# Reshaping a nanobody against a Stenotrophomonas response regulator

The target, a Stenotrophomonas response regulator or possibly one domain of it: MPEARPSERNVHRGDDDQIPLPETIVIADANPWVRRELNQHLHPHFGADTIADARSPSEVLQQIADPRCRVLVIDPCMPTIGQTDGIPLLRRVCCLRRDLQILVLARQPQNLLRDKALPRQIAHVCGKNISAAWLRRFIDRALAEAEAA

The starting binder, a nanobody of 126 residues: QVQLVESGGGLVQAGGSLRLSCAVSGRTSDYNALGWFRQAPGKEREFVAGIIITQDMFYVADSAKGRFTISRDNAKNSVYLQMDSLKPEDTALYYCAALRATPDTDVTDPSAVDYWGQGTQVTVSS

Co-folded model of the target and the binder:
Amino acid sequence: MPEARPSERNVHRGDDDQIPLPETIVIADANPWVRRELNQHLHPHFGADTIADARSPSEVLQQIADPRCRVLVIDPCMPTIGQTDGIPLLRRVCCLRRDLQILVLARQPQNLLRDKALPRQIAHVCGKNISAAWLRRFIDRALAEAEAA
Amino acid sequence: QVQLVESGGGLVQAGGSLRLSCAVSGRTSDYNALGWFRQAPGKEREFVAGIIITQDMFYVADSAKGRFTISRDNAKNSVYLQMDSLKPEDTALYYCAALRATPDTDVTDPSAVDYWGQGTQVTVSS
């Protein structure tokens, strides 16, 4: 049974109570094939322990409640009750975590950006075919920005 | 060579709208990203909005969120900036930009831009 140990790299106790590796990145998509593909691209670089999945709006909210979560990659159009455009979930996420780095994966990014209800915290929207290299680099920058803050 | 020609600037009252257009010509292999920057008098050139074409990835500056929308027309090789709810602080020379971005490129940094247009003036009066 493989079990990764937390890193012991911390030198100060200020913001170091959180172990920086486990579940720092949340991948949220209702489609299990999308989650599988994203994890296959990300695990080699970040390690499986740093990534947590969210399959539903309630799992998203549970995962981001943990302050260890610094980066959220999310398709917000998750089925709950009827069809939704995902804006209510994004609004809730931004209300709960103003410090969270968010990348929205959308089928029609341009349409989402035109929606005046889109929360101001959402600065990054891309298509669902974003390449592994671009996605990895975004997450690297987002983690670096979260550490500097 | 890539050439960028902006149009659509002008004088508009606060609260009004303008649509900027950028006609892109030349070698399409020389860029994979298009966008808009602006420069107000006495200030540095700053990013407004952009598209990484190959990734369908859109970037919008905080100052433009909810008011400005970038879009692209593949058939006409054009990029547009729809500007709504304009404010006097949006007054600036607006530049179309093209670059060949990699994942390591900071597309919001003016120094990363490979090709600039001549700029089109937007003036917002109260």

Numbering runs sequentially along each chain rather than by an antibody scheme. All structures and effects on binding here are computed estimates, untested by experiment.

The site combines a strand with nearby helices and loops. In the binder's CDR2, D56 and F58 make backbone hydrogen bonds with target strand residues G127 and V125. Binder I52, Q55, A101 and P103 gather around W134 on a target helix, where R137 forms a salt bridge with D104 of CDR3. The binder's framework also touches the target.

## Design 1: Q55E

Binder Q55, in CDR2, rests against target W134 and hydrogen bonds to the backbone of target S131. In which direction does Q55E push predicted binding?

Result: Upward, and this becomes the best design so far. E55 keeps those contacts and adds hydrogen bonds to the S131 and W134 side chains, donors that plausibly suit a carboxylate. Framework contacts shift too, with binder D84 gaining a salt bridge to target K116.

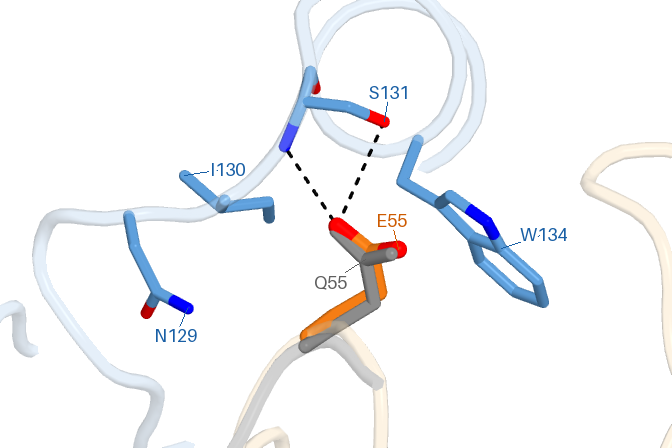
Q55E beside target S131 and W134, with the old side chain gray, the new one orange and target residues blue. Here and below, any dashes link polar atoms that lie close in one sampled model; the description keeps to bonds found in a majority of the models.

## Design 2: D56H+P103F

Binder D56 touches target P109 and pairs with the G127 backbone, while P103, in CDR3, lies against target A133, W134 and R137. Does D56H+P103F leave binding intact?

Result: No, it is predicted to impair binding severely, and no reliable pose emerges. Larger rings may crowd the site, or the loop may need proline's rigidity, but neither substitution can be singled out.

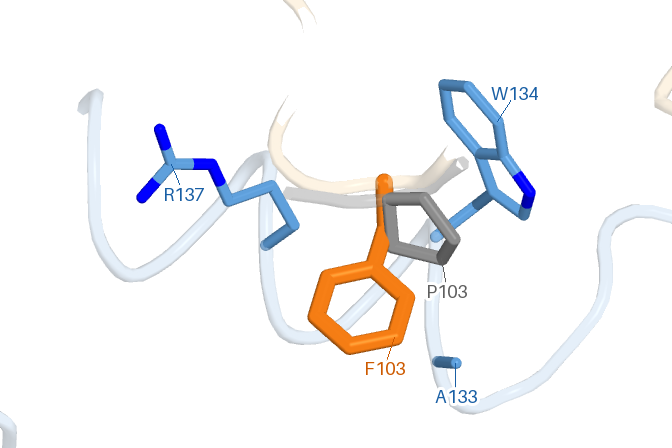
P103F with target A133, W134 and R137.

## Design 3: I52T

Binder I52, in CDR2, leans on target W134. Is the I52T variant likely to gain or lose affinity?

Result: Likely to lose a great deal. The binder can no longer be placed with confidence. Threonine is branched like isoleucine but smaller and polar, which suggests that the tryptophan ring needs a substantial nonpolar neighbor here.

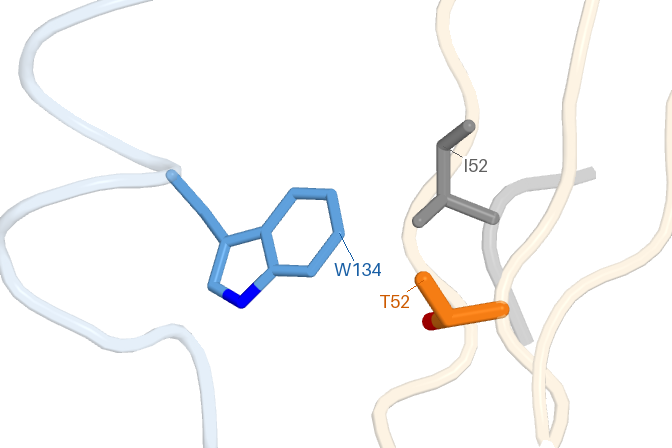
I52T with target W134.

## Design 4: I52S+D104W

Binder I52 meets target W134, and binder D104 pairs its charge with target R137. Is the interaction likely to be reinforced by I52S+D104W?

Result: No, it is likely badly undermined, with no dependable pose to inspect. Serine offers even less nonpolar surface than threonine, and tryptophan cannot form a salt bridge. Either could contribute.

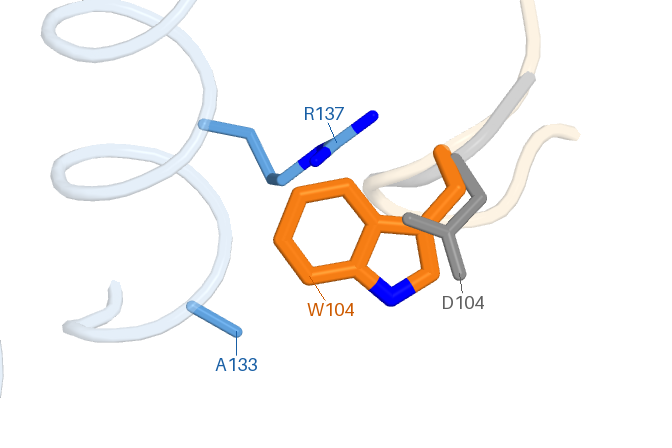
D104W, laid onto the earlier design's pose, with target A133 and R137.

## Design 5: T54L+T102N

Binder T54, in CDR2, grazes target N129, and T102, in CDR3, just reaches target W134. Does T54L+T102N weaken binding?

Result: Yes, predicted binding falls sharply. Yet the L54 backbone hydrogen bonds to target N129, and binder E55 gains contacts with target G127 and I130. These contacts do not explain the loss, and they show that a busier interface need not be a better one.

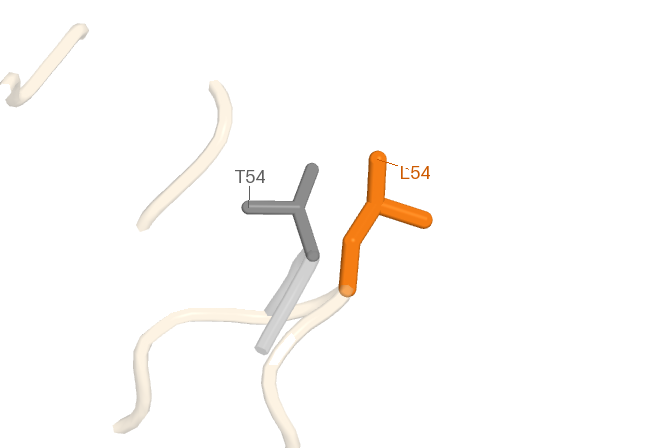
A close view of T54L, with no target residue near enough to draw.

## Design 6: Y59S+T105M

Binder Y59, in CDR2, sits against target strand residue H124, while T105, in CDR3, has no steady partner. In which direction does Y59S+T105M push predicted binding?

Result: Strongly upward, and both join Q55E in the best design so far. S59 hydrogen bonds to H124, M105 brushes target R137, and the backbone of binder P103 switches its hydrogen bond from target R141 to R137. The gain may come from the polar contact at the strand, a resettled CDR3, or both.

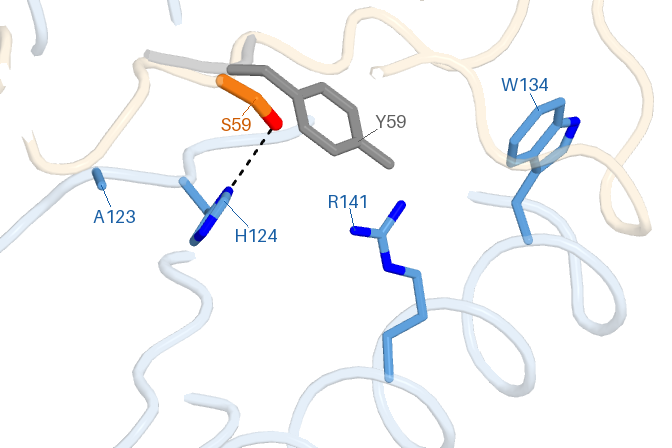
Y59S with target A123, H124, W134 and R141.

## Design 7: P103L

Binder P103 now rests on target A133 and W134, its backbone bonded to R137. Does P103L leave binding intact?

Result: No, modeled binding is heavily impaired. Leucine keeps these contacts and also presses against R137, so lost contacts are not the explanation. Proline restricts the backbone and may hold CDR3 in a useful shape, an idea that also fits the design containing P103F.

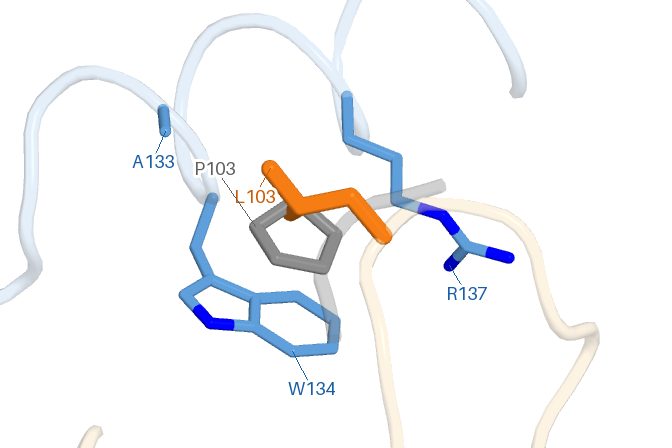
P103L with target A133, W134 and R137.

## Design 8: E55P+D104E

Binder E55 hydrogen bonds to target S131 and lies against W134, while binder D104 now only skims target R137. Is the E55P+D104E variant likely to gain or lose affinity?

Result: Likely to lose substantially. P55 nestles among target C126, N129, I130 and W134 and makes a backbone bond with G127, while the E104 backbone bonds to R137. However, the bonds to S131 disappear, and binder D56 and K65 lose their packing against target P109 and Q121. The new contacts may not repay those losses.

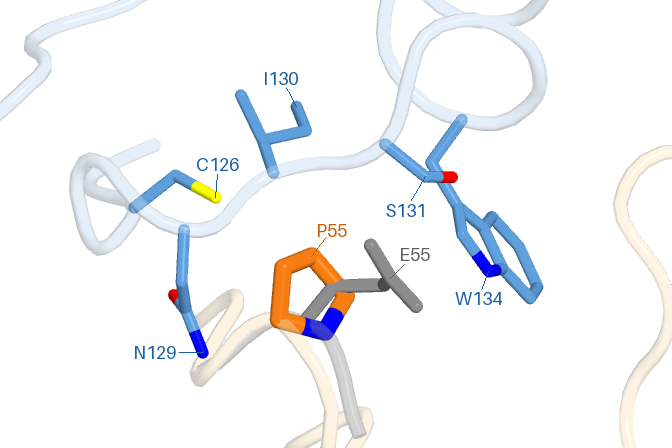
E55P among target C126, N129, I130, S131 and W134.

## Design 9: M57E+D106Y

Binder M57, in CDR2, tucks against target C126 and F138, and D106, in CDR3, lightly touches target R137 and R141. Is the interaction likely to be reinforced by M57E+D106Y?

Result: No, it is likely much weakened, and the pose becomes uncertain. The pair puts a negative charge beside nonpolar residues while removing one near arginines, and both moves could be costly.

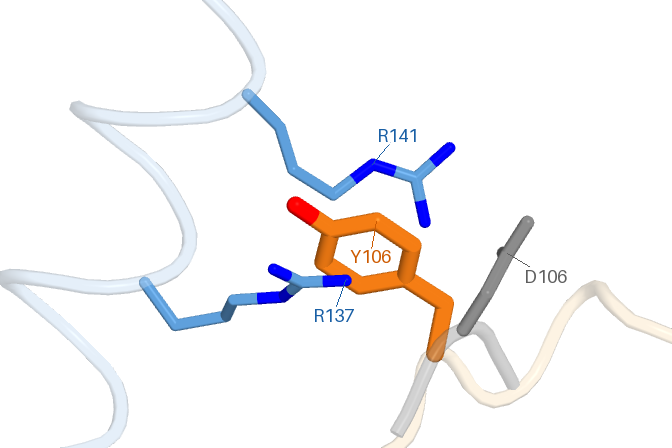
D106Y, laid onto the earlier design's pose, with target R137 and R141.

## Design 10: E55Q+T102D

Binder E55 bonds to both the backbone and side chain of target S131, and binder T102 grazes target W134. Does E55Q+T102D weaken binding?

Result: No, predicted binding looks about the same, and the pair is not carried forward. Q55 loses the side-chain bond to S131, D102 still only grazes W134, and binder V60 gains contact with target A123. Given the earlier gain from Q55E, either D102 compensates or glutamate matters less in this background.

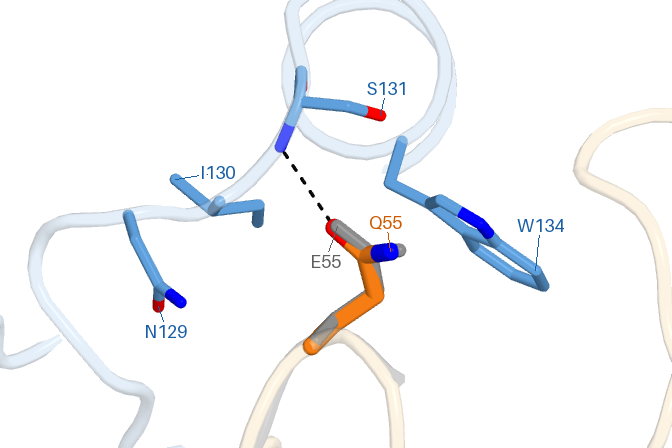
E55Q with target N129, I130, S131 and W134.

## Design 11: I52W+D104R

Binder I52 sits against target W134, with binder D104 at the edge of target R137. In which direction does I52W+D104R push predicted binding?

Result: Steeply downward, leaving no trustworthy pose. Tryptophan may be too large for position 52, where smaller polar residues also fare poorly. Arginine at 104 may add repulsion from R137, though the effects cannot be separated.

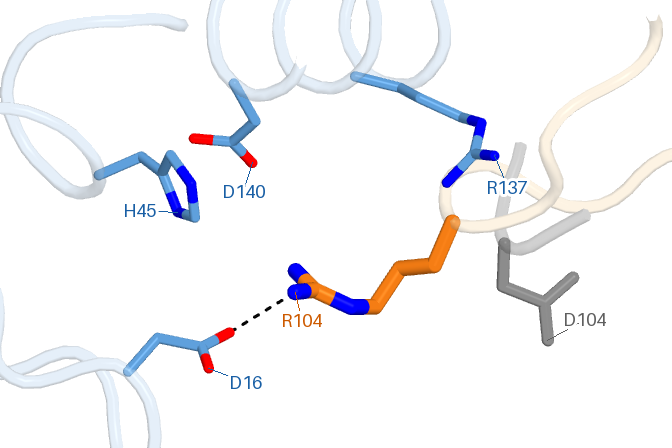
D104R with target D16, H45, R137 and D140.

## Design 12: V107N

Binder V107, in CDR3, makes only glancing contact with target W134 and R141. Does V107N leave binding intact?

Result: No, binding is expected to suffer greatly, and no convincing complex forms in the prediction. Such light contacts hardly explain this. Valine may support the loop's own nonpolar packing in a way asparagine cannot.

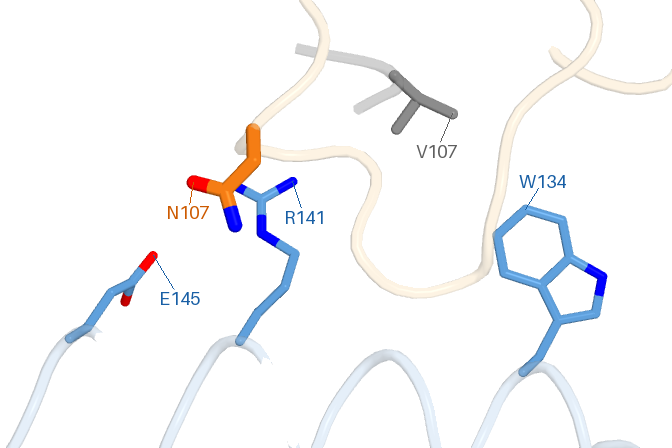
V107N, laid onto the earlier design's pose, with target W134, R141 and E145.

## Design 13: F58Y+S59N

Binder F58 covers target helix residues P109, Q110 and L113, and neighboring S59 hydrogen bonds to target H124. Is the F58Y+S59N variant likely to gain or lose affinity?

Result: Likely to lose heavily. Y58 keeps the packing and adds a hydrogen bond to Q110, but N59 loses the bond to H124. Binder framework residues V60, K65 and R72 also lose contacts, so the pair may disturb how the whole face sits.

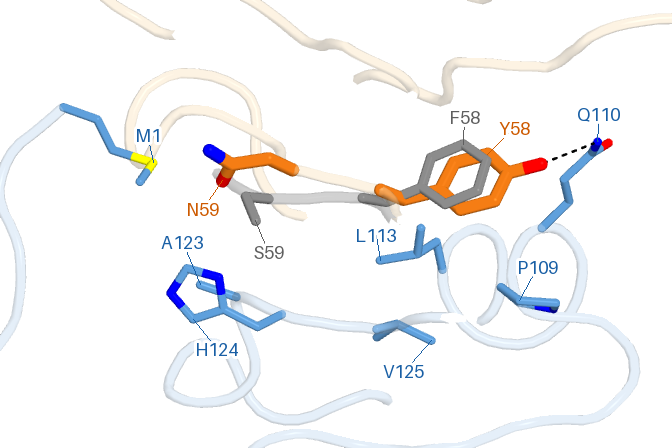
F58Y+S59N with target P109, Q110, L113, A123, H124 and V125.

## Design 14: T54N+F58I

Binder T54 now has no lasting target contact, while F58 spans target P109, Q110 and L113 and pairs with the V125 backbone. Is the interaction likely to be reinforced by T54N+F58I?

Result: No, it is likely severely undermined. The N54 backbone bonds to target N129, and I58 retains the strand pairing but no longer reaches P109. Binder E55 also loses its bond to the target S131 side chain. Isoleucine may cover the helix less well than a ring, although position 54 could share the blame.

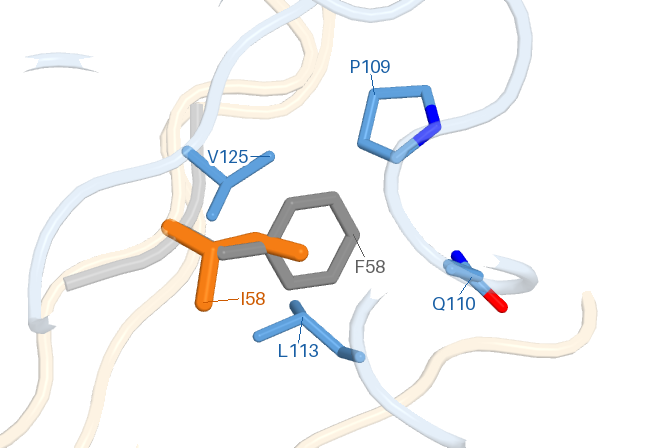
F58I with target P109, Q110, L113 and V125.

## Design 15: M57Y+S59W

Binder M57 contacts target C126 and F138, and binder S59 hydrogen bonds to target H124. Does M57Y+S59W weaken binding?

Result: No, it strengthens predicted binding, and this becomes the best design so far. Y57 gives up F138 but lies against C126 and H124 and takes over the hydrogen bond to the histidine. W59 also rests on H124, and binder V60 settles against target A123. The rings may work together, covering the histidine while still supplying a polar partner.

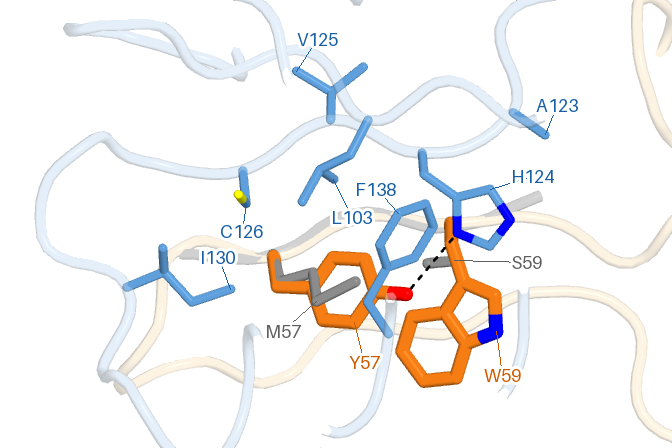
M57Y+S59W with target A123, H124, V125, C126 and F138.

## Design 16: Y57M+V107I

Binder Y57 bonds to target H124 and touches C126, while binder V107 just reaches target W134. In which direction does Y57M+V107I push predicted binding?

Result: Far downward. M57 regains target F138 but abandons H124, and I107 has no steady target contact. Backbone bonds from binder E55 to target G127 and binder M105 to target R137 also vanish. Losing the histidine's polar partner may matter, but so may the extra bulk at 107.

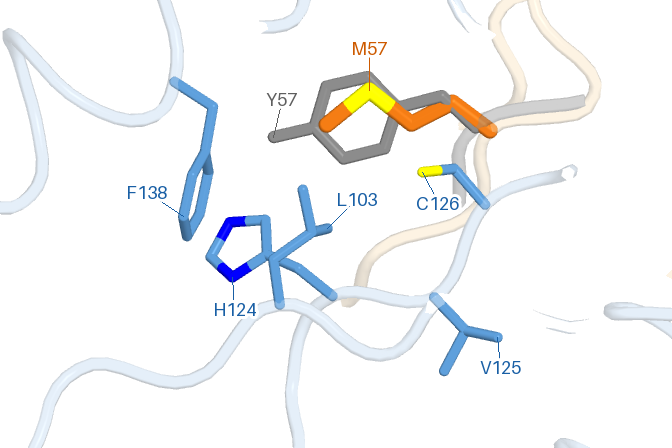
Y57M with target L103, H124, V125, C126 and F138.

## Design 17: A101Y+D104W

In CDR3, binder A101 fits against target W134, and D104 brushes target R137. Does A101Y+D104W leave binding intact?

Result: No, computed binding drops drastically, and the binder has no reliable placement. Tyrosine may overfill the space that alanine occupies. D104W also appears in an earlier losing pair, however, and neither substitution is tested alone.

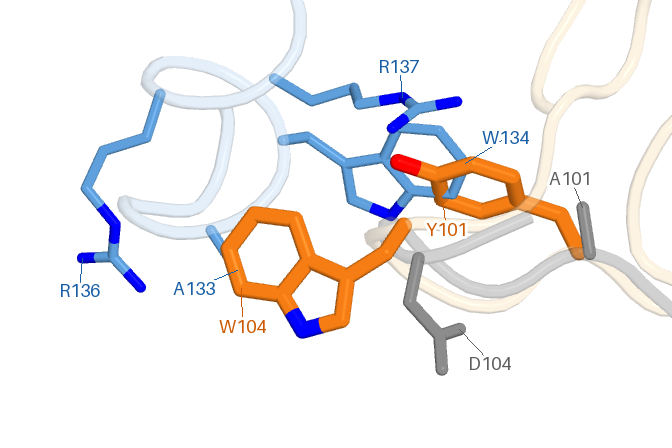
A101Y+D104W, laid onto the earlier design's pose, with target A133, W134, R136 and R137.

## The resulting nanobody

The best overall is design 15, which carries Q55E+M57Y+Y59W+T105M relative to the start. It is predicted to bind far better than the starting nanobody, and its interface is modeled with confidence.

Its sequence: QVQLVESGGGLVQAGGSLRLSCAVSGRTSDYNALGWFRQAPGKEREFVAGIIITEDYFWVADSAKGRFTISRDNAKNSVYLQMDSLKPEDTALYYCAALRATPDMDVTDPSAVDYWGQGTQVTVSS

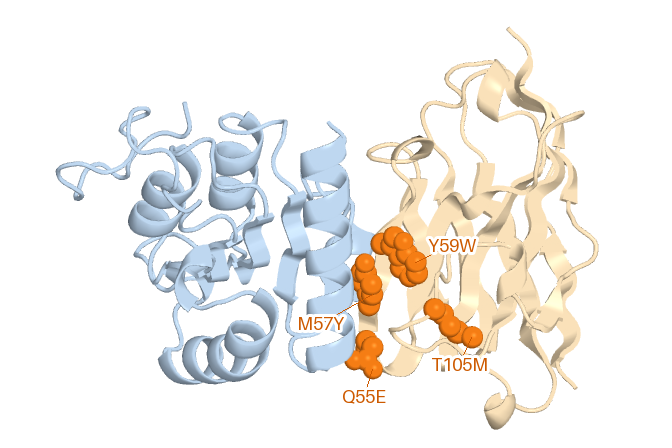
The whole final complex, with the target pale blue, the binder pale orange and side chains that differ from the start as orange spheres.

## What does this target want from a binder?

The predictions favor a binder whose backbone, at positions 55, 56, 58 and 60, pairs with target G127, V125 and A123. Along this stretch, they favor glutamate at 55 facing target S131, though glutamine does about as well alongside T102D, and phenylalanine at 58 over target P109, Q110 and L113. Target H124 appears to reward a hydrogen bond partner, best supplied here by binder Y57 with W59 alongside.

Around target W134, the favored binder side chains are nonpolar and modest in size: isoleucine at 52, alanine at 101, proline at 103 and, at the margin, valine at 107. Target R137 takes backbone bonds from binder P103 and M105, while acidic binder residues D106 and D84 pair with target R141 and K116.

The clearest things to avoid are I52T, P103L and V107N, each predicted to be very damaging alone. Paired substitutions argue more tentatively against a negative charge at binder position 57, large rings at 52 or 101, and replacing T54, F58 or D104.